A binder for this site on the PIN domain nuclease from Cytophagales, part of a toxin-antitoxin system, faced a mixed chemical problem. The target presented nonpolar side chains, including Trp43, Ile47, Pro97, Phe98 and Met101, along with the charges of Lys53, Lys95, Asp96 and Arg100. Covering such a surface meant displacing water from oily groups while leaving polar ones a partner or access to solvent.

Target sequence: MTYLLDTHTLIWALTDFEKLPINVQQILENKSNAIVVSALSFWEMSIKRSIQKLDLNGADPEDFVLAALKSDFNILPLSYELCSSFHKLSATHHKDPFDRMLIWQALRQKCSLITIDKNIRKYTSEGLQVVW

Starting binder sequence: SQFGINAADIKNLDQAVATFEPLMVSFVLFLIAGGADDEAMTRAYQDELIALWALVELKREEEEAEEAKANQ

Computed backbone of the complex, before any changes:
């Protein structure tokens, strides 16, 4: 199974693994699962830190890139296809642009999205697979 | 701004998001096309996106405050 982490889950997976639900911990520890992270999540960390809305406890977003690679997470790039098709995500259950792009990436690349966010779960009506 | 955006025209969260999303996509496409070599344009994109995101957060906070008052 291929699982895409939202930005919050990525941060906790790398900093506070024990705070994740036990079923999420088991998914991340199972070597037969492909764990993927969007390049968008690191940009989200950078921009939210710039406006002081995200505390990374002294780490830089670049440190999270290195930690993700050391954890054998695959980093998915943003592509022309993803960007040019994003307008097709017409549903507005969630207003956060970063989350909407992550949802679209999960839909287009057929990943299950690991997220605590109840508003993101509403996108299951659009075919999104959500885990928490 | 050089992107044709005036922050004073953005009155609510829906307008802030509708302004931010297309610029976000435009910047990603710019970077994929090799635009990072254009340092001036890269900085212009970054500065505008940071300012717009701050505005998105402000409008989100305003909506949350109004909802809290409505539920009292």
């Amino acid at each position: 199974m291929t699982y895409l982490l939202d930005t919050h889950t990525l941060i906790w997976a790398l900093t506070d693994f024990e705070k994740l639900p036990i079923n999420v911990q088991q998914i991340l520890e199972n070597k037969s699962n492909a764990i993927v992270v969007s390049a968008l999540s690191f940009w989200e960390m950078s921009i939210k830190r710039s406006i002081q809305k995200l505390d990374l406890n002294g780490a830089d977003p670049e440190d999270f890139v290195l930690a993700a690679l050391k954890s054998d997470f695959n980093i998915l790039p943003l592509s022309y296809e993803l960007c040019s098709s994003f307008h097709k995500l017409s549903a507005t259950h969630h207003k956060d642009p970063f989350d909407r792009m992550l949802i679209w990436q999960a839909l287009r690349q057929k990943c299950s999205l690991i997220t605590i966010d109840k508003n993101i779960r509403k996108y299951t009506s659009e075919g999104l697979q959500v885990v928490w | 701004s050089q992107f044709g955006i005036n922050a004073a025209d953005i009155k609510n969260l829906d307008q802030a998001v509708a302004t931010f999303e297309p610029l976000m996509v435009s910047f990603v496409l710019f970077l994929i096309a090799g635009g990072a070599d254009d340092e001036a344009m890269t900085r212009a994109y970054q500065d505008e996106l940071i300012a717009l995101w701050a505005l998105v957060e402000l409008k989100r906070e305003e909506e949350e405050a109004e909802e809290a008052k409505a539920n009292q």

This 72-residue minibinder met the target with two helices and served as the first lead. Each variant was made from the current lead, the best design up to that point, and compared with it. All structures and effects on binding were computed, and none was tested by experiment.

## Variant 1: positions 20 and 32

The edits were Phe20 to Glu and Ile32 to Val, both in binder helix 1. Phe20 had rested against target Ile47, Pro97 and Phe98, and Ile32 against target Ser79 and Tyr80. Predicted binding deteriorated sharply, and no reliable arrangement of the complex emerged. Placing a carboxylate on a nonpolar patch was a plausible cause, although the two edits were not separated.

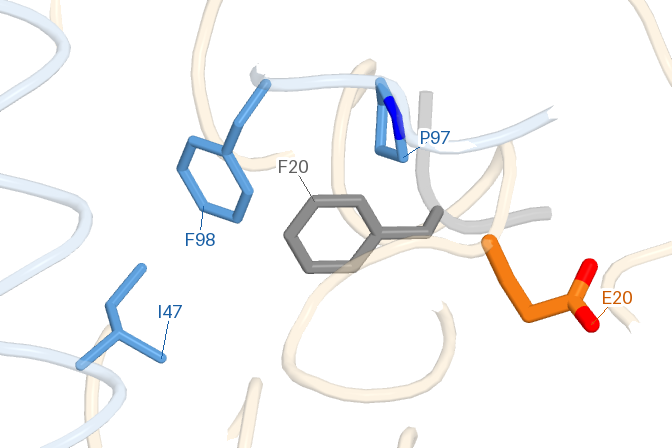
Binder Phe20 to Glu, with the old side chain in gray, the new one in orange, and target Ile47, Pro97 and Phe98 in blue. Here and below, any dashes link polar atoms that lie close in one sampled model; the text follows the consensus of the predictions, so the two can differ.

## Variant 2: position 24

Met24 to Ser shortened a helix 1 side chain that had touched target Trp43, Pro97, Phe98 and Met101. Modelled engagement of the target waned greatly, and the binder could not be placed with confidence. Serine was probably too small and polar to fill the space among these hydrophobic residues.

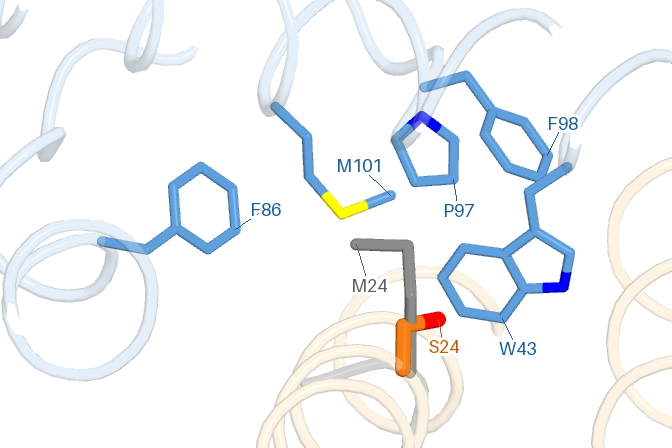
Binder Met24 to Ser, with target Trp43, Pro97, Phe98 and Met101.

## Variant 3: positions 29 and 32

Leu29 to Met was paired with Ile32 to Leu in helix 1. Leu29 had contacted target Tyr80 and Cys83, while Ile32 lay against target Ser79 and Tyr80. The result was a gain in predicted affinity, and both edits entered the current lead.

Each new residue kept its predecessor's partners, and Leu32 added a backbone hydrogen bond to target Tyr80. Moving the side-chain branch away from the backbone may have let the helix settle more closely, but the gain could not be assigned to either edit alone.

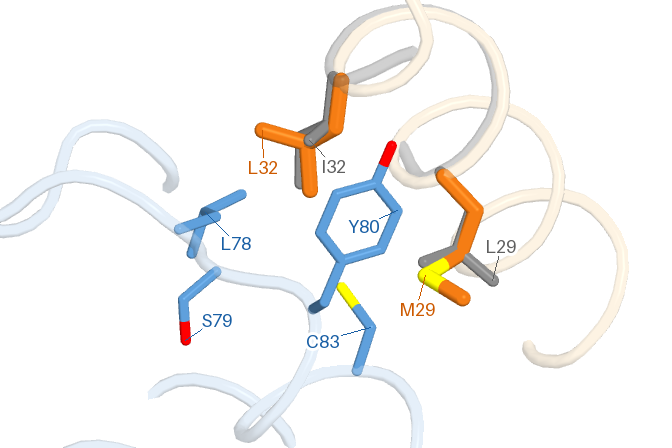
Binder Leu29 to Met and Ile32 to Leu, with target Leu78, Ser79, Tyr80 and Cys83.

## Variant 4: position 13

Leu13 to Tyr put an aromatic ring where helix 1 had leaned on target Lys95. Predicted affinity was greatly improved, and the edit was carried forward.

Tyr13 lay against the same lysine, and binder Asp14, its salt-bridge partner in the starting design, now packed against it too. A flat ring can support the long hydrocarbon stem of a lysine and interact favorably with its charge, which may explain the benefit.

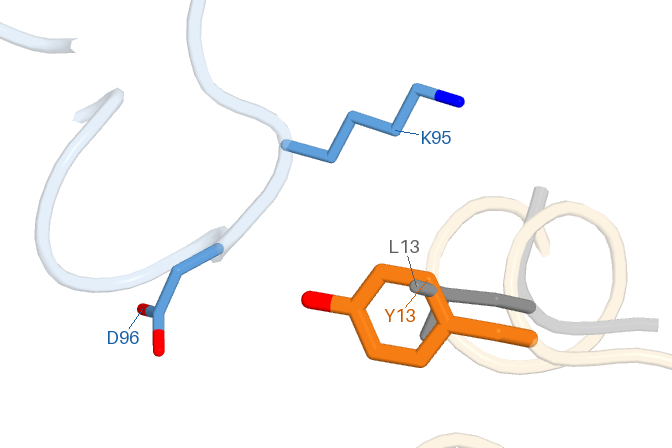
Binder Leu13 to Tyr, beside target Lys95 and Asp96.

## Variant 5: position 32

Leu32 to Tyr enlarged a residue that touched target Leu78, Ser79 and Tyr80 and made a backbone hydrogen bond to the last. Computed binding deteriorated severely relative to the current lead.

Tyr32 kept those neighbors and hydrogen-bonded to the backbone of target Leu78. However, the backbone bonds from binder positions 32 and 33 to target Tyr80 disappeared, and binder Phe20 and Ile50 lost touch with target Ile47. Accommodating the ring appeared to shift the binder at a cost that one new bond could not repay.

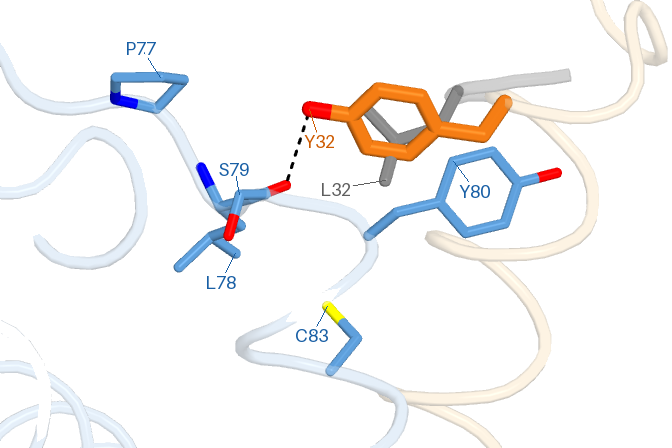
Binder Leu32 to Tyr, near target Leu78, Ser79 and Tyr80.

## Variant 6: positions 32 and 61

Leu32 to Gln came with Glu61 to Trp. The leucine had lain along target residues Leu78 through Tyr80, and the glutamate, in helix 2, had formed a salt bridge with target Lys53. Predicted engagement waned steeply, leaving no dependable model of the complex. Giving up a nonpolar contact and a charge pair together may have been responsible.

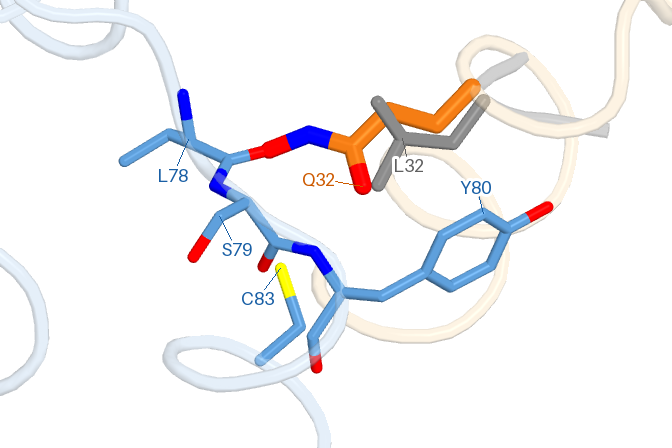
Binder Leu32 to Gln, with target Leu78, Ser79, Tyr80 and Cys83.

## Variant 7: position 50

Ile50 to His altered a helix 2 residue in contact with target Ile47. A large loss of predicted affinity followed, and the binder's placement became uncertain. The polar imidazole was presumably a poor substitute in a contact between two aliphatic side chains.

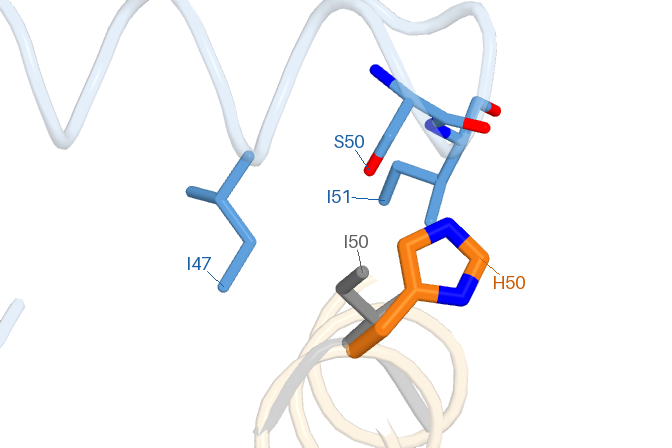
Binder Ile50 to His, overlaid on the earlier design's pose, with target Ile47, Ser50 and Ile51.

## Variant 8: positions 27 and 57

Phe27 to Tyr in helix 1 accompanied Glu57 to Asp in helix 2. Phe27 had met target Trp43, and Glu57 had reached target Ile51 and Lys53. Computed affinity was badly compromised, with no trustworthy bound structure. Both edits were chemically conservative, and it remained unclear whether the added hydroxyl, the shorter acid or both caused the loss.

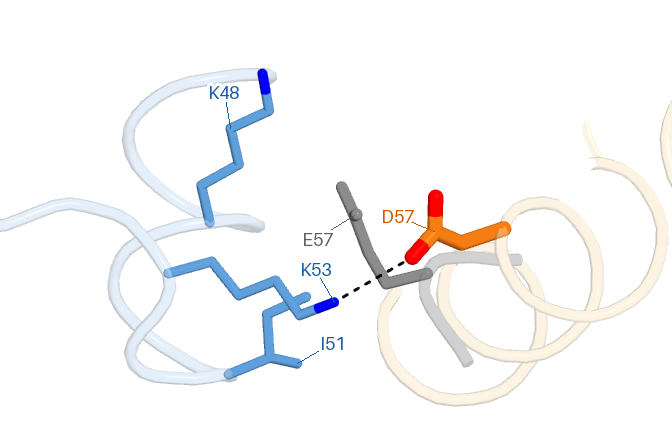
Binder Glu57 to Asp, with target Lys48, Ile51 and Lys53.

## Variant 9: positions 27 and 28

Phe27 to Val and Val28 to Ile changed adjacent helix 1 residues. Both had touched target Trp43, and Val28 also met target Leu78 and Cys83. Predicted binding held about steady, and the current lead was retained.

The new side chains kept the same partners, although packing lapsed between binder Asp14 and target Lys95 and between binder Phe20 and target Ile47. The larger residue at 28 may have offset the smaller one at 27.

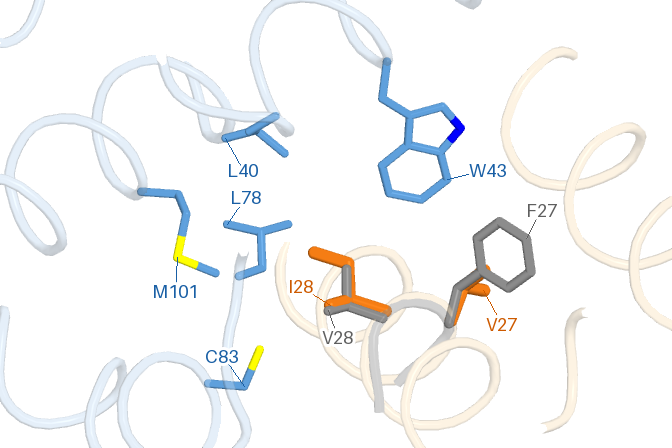
Binder Phe27 to Val and Val28 to Ile, with target Trp43, Leu78 and Cys83.

## Variant 10: position 24

Met24 to Asn introduced an amide where the thioether had sat among target Trp43, Pro97, Phe98 and Met101. Modelled engagement weakened greatly.

Asn24 hydrogen-bonded to target Trp43 but reproduced none of methionine's packing, while binder Val25 picked up a contact with target Met101. A polar bond seemed poor compensation for leaving a hydrophobic space unfilled.

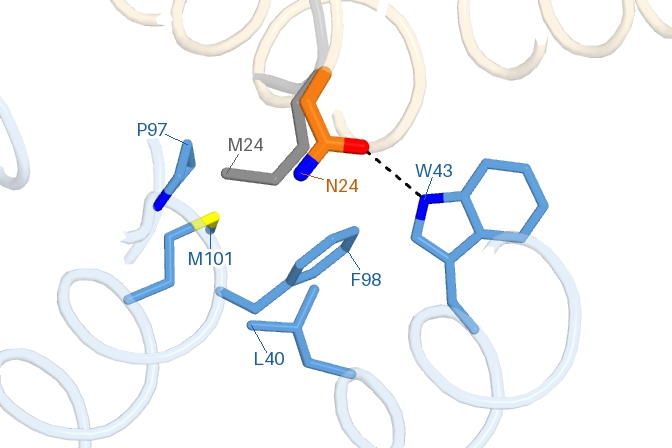
Binder Met24 to Asn, among target Trp43, Pro97, Phe98 and Met101.

## Variant 11: position 53

Trp53 to Leu replaced a helix 2 indole that spanned target Ile47, Lys48, Ile51, Pro97 and Phe98. The variant showed a large loss in predicted affinity.

Leu53 reached all of these except Pro97, and contacts elsewhere fell away, including those of binder Phe20 with target Ile47 and binder Glu57 with target Ile51. Leucine probably lacked the broad, flat face with which an aromatic ring covered this patch.

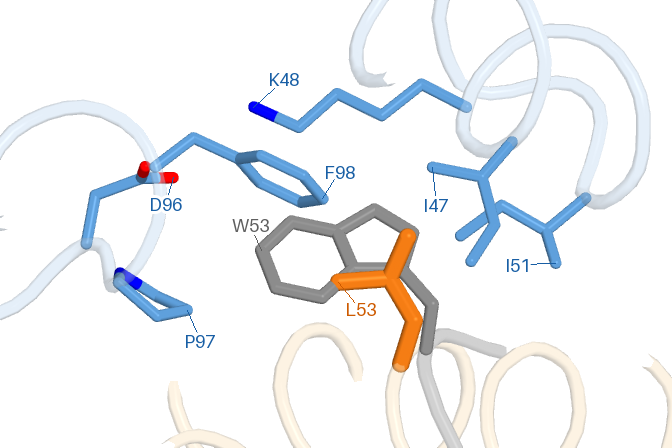
Binder Trp53 to Leu, with target Ile47, Lys48, Ile51, Pro97 and Phe98.

## Variant 12: position 24

Met24 to Trp brought a larger side chain to the methionine's place against target Trp43, Pro97, Phe98 and Met101. Expected affinity was heavily compromised, and no convincing complex was obtained. The rigid indole was likely too bulky, suggesting that nonpolar character alone did not suffice.

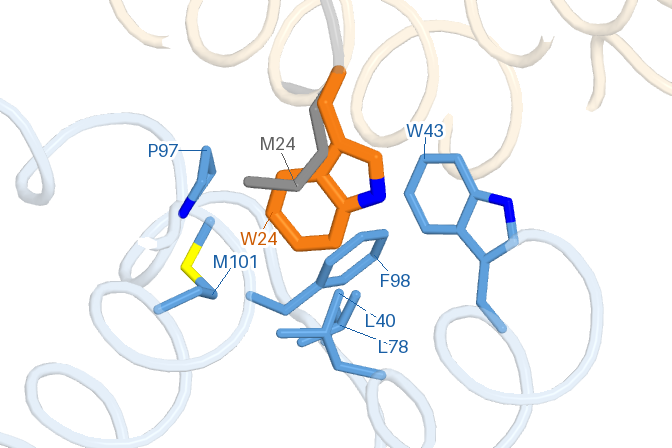
Binder Met24 to Trp, overlaid on the earlier design's pose, with target Trp43, Pro97, Phe98 and Met101.

## Variant 13: position 24

Met24 to Ile offered the same target cluster, around Trp43 and Phe98, a hydrophobic residue of similar volume. Predicted binding deteriorated drastically, and the binding geometry was left unresolved. Together with the serine, asparagine and tryptophan results, this suggested a need for methionine's long, flexible, unbranched shape.

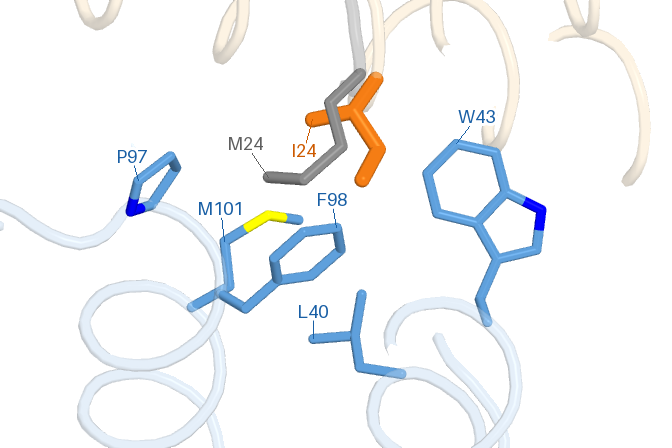
Binder Met24 to Ile, with target Leu40, Trp43, Pro97, Phe98 and Met101.

## Variant 14: positions 27 and 53

Phe27 to Tyr was combined with Trp53 to Met. Phe27 had touched target Trp43, and Trp53 had covered the target patch that included Ile47, Ile51 and Phe98. Computed engagement waned sharply, without a reliable placement of the binder. Removing the ring at 53 may have hurt as it did with leucine, but Tyr27, also present in variant 8, could have contributed.

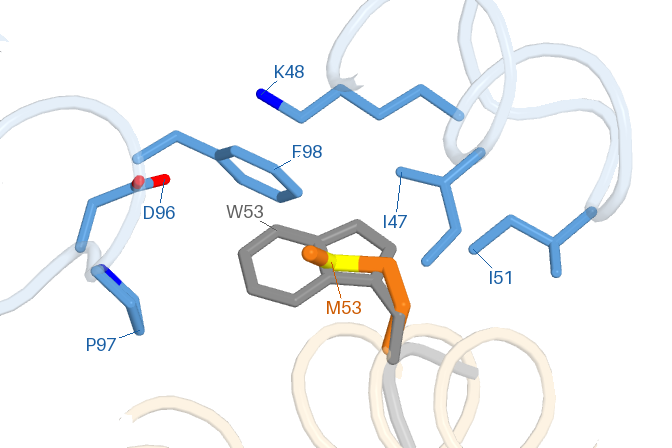
Binder Trp53 to Met, overlaid on the earlier design's pose, with target Ile47, Lys48, Ile51 and Phe98.

## Variant 15: position 13

Tyr13 to Gln exchanged the ring lying on target Lys95 for a flexible amide. The predicted loss of affinity was large.

Gln13 found no lasting target partner. Binder Phe20 and Ile50 parted from target Ile47, and binder Arg60 came near the like charge of target Lys53. These distant changes suggested that the tyrosine had helped to orient the whole binder.

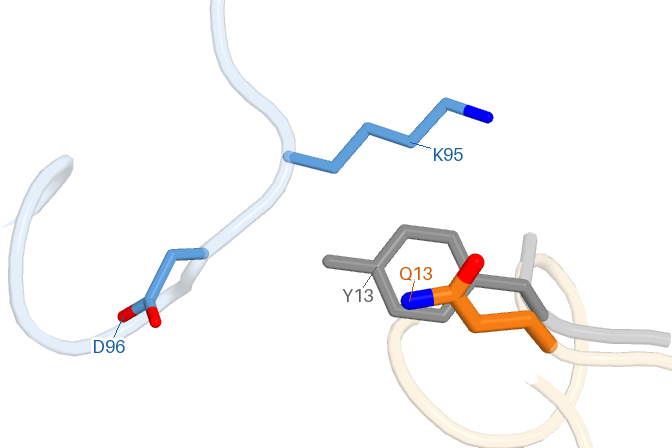
Binder Tyr13 to Gln, beside target Lys95 and Asp96.

## Variant 16: position 27

Phe27 to Ile placed a branched aliphatic group where the phenyl ring had met target Trp43. Modelled affinity was severely compromised.

Ile27 still touched that tryptophan, but target Ile47 lost binder Phe20 and Ile50 as partners and gained binder Leu49, hinting at a shifted fit. The contacts did not explain why valine had been tolerated here in variant 9, though the accompanying Ile28 may have helped.

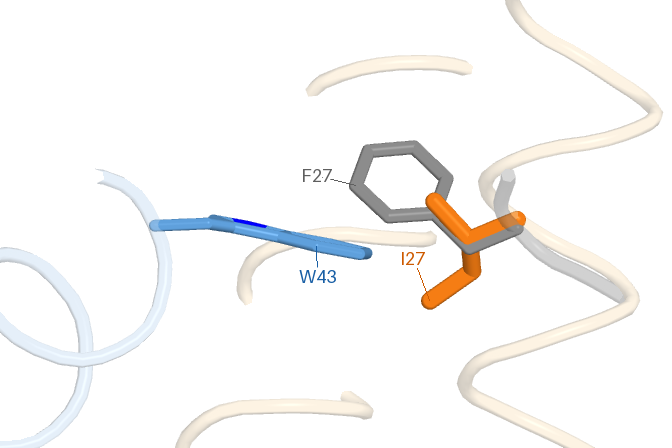
Binder Phe27 to Ile, next to target Trp43.

## Variant 17: position 53

Trp53 to Tyr substituted a phenol for the indole that lay across target Ile47, Lys48, Ile51, Pro97 and Phe98. Predicted binding improved, and this variant became the current lead.

Tyr53 gave up target Pro97, kept the other partners and formed a hydrogen bond with target Asp96. Binder Glu63 also gained a salt bridge to target Lys95. An aromatic face with a well-placed hydroxyl apparently outweighed some lost packing elsewhere and the approach of binder Glu57 to the like charge of target Asp96.

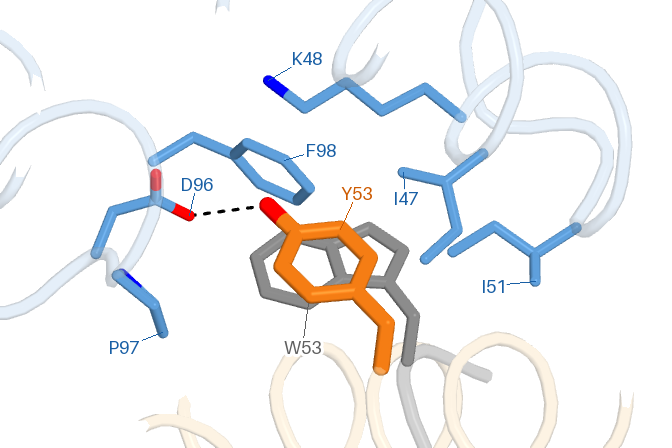
Binder Trp53 to Tyr, with target Ile47, Lys48, Ile51, Asp96 and Phe98.

## Variant 18: positions 32 and 53

Leu32 to Tyr was joined by Tyr53 to Phe. Leu32 had contacted target Ser79 and Tyr80, while Tyr53 had supplied the hydrogen bond to target Asp96. Predicted engagement waned.

Phe53 preserved the ring's packing but could not make that bond. Tyr32 again traded the backbone bond to target Tyr80 for a bond to the backbone of target Leu78. Either change could have contributed, and Tyr32 had already been unfavorable alone.

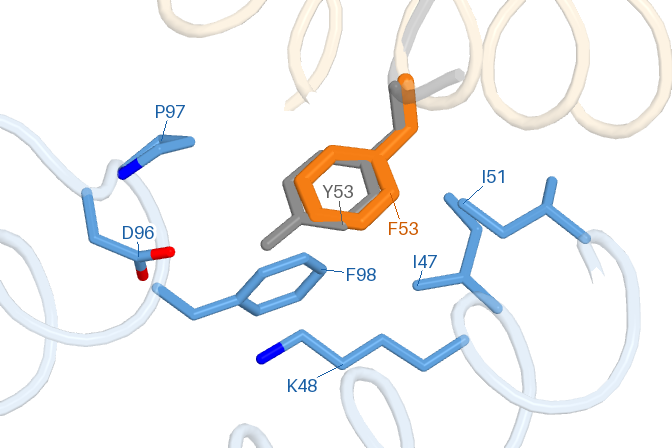
Binder Tyr53 to Phe, with target Ile47, Ile51, Asp96 and Phe98.

## Variant 19: position 32

Leu32 to Gln, now on its own, put an amide where leucine had rested on target Ser79 and Tyr80. The outcome was a loss of predicted affinity.

Gln32 kept the packing and backbone bond with target Tyr80 and added a hydrogen bond to the backbone of target Leu78, but no longer touched target Ser79. The new bond probably failed to repay the lost packing and the cost of removing water from the amide.

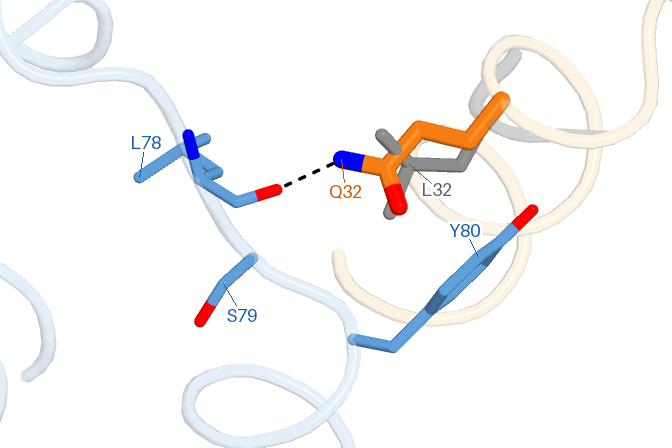
Binder Leu32 to Gln, near target Leu78, Ser79 and Tyr80.

## The design and its site

Variant 17 was the best of the series, with predicted binding far better than that of the starting design. It carried Leu13 to Tyr, Leu29 to Met, Ile32 to Leu and Trp53 to Tyr.

Final binder sequence: SQFGINAADIKNYDQAVATFEPLMVSFVMFLLAGGADDEAMTRAYQDELIALYALVELKREEEEAEEAKANQ

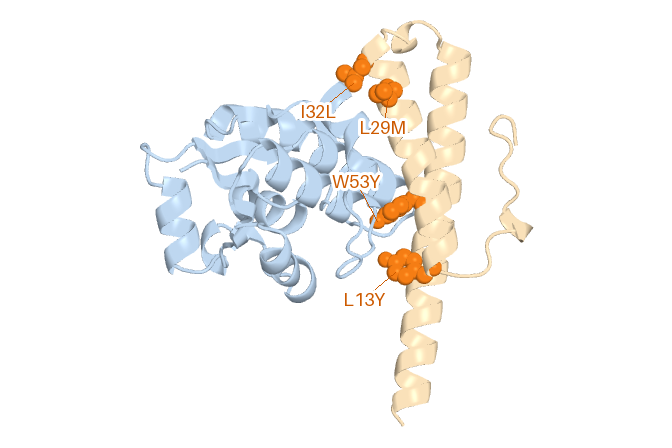
The whole final complex, with the target in pale blue, the binder in pale orange and the side chains that differ from the start as orange spheres.

The predictions favored a closely fitted nonpolar face on binder helix 1. Met24, set among target Trp43, Pro97, Phe98 and Met101, outperformed every replacement tried. It was flanked by Phe20 and by the Phe27 and Val28 pair, for which Val27 with Ile28 was a comparable alternative. Toward the ends of this face, the models preferred Tyr13 against target Lys95, and Met29 together with Leu32 against target Tyr80.

On helix 2, they favored aliphatic Ile50 and an aromatic residue at 53, best of all a tyrosine able to reach target Asp96. Binder Asp14, Glu21, Glu61 and Glu63 paired with the target's positive charges, although none was varied alone. The predictions argued against polar groups at the nonpolar contacts, extra bulk or branching at 24, tyrosine or glutamine at 32, and removal of the rings at 13 and 53. New hydrogen bonds accompanied predicted gains only where the residue also suited the surrounding packing.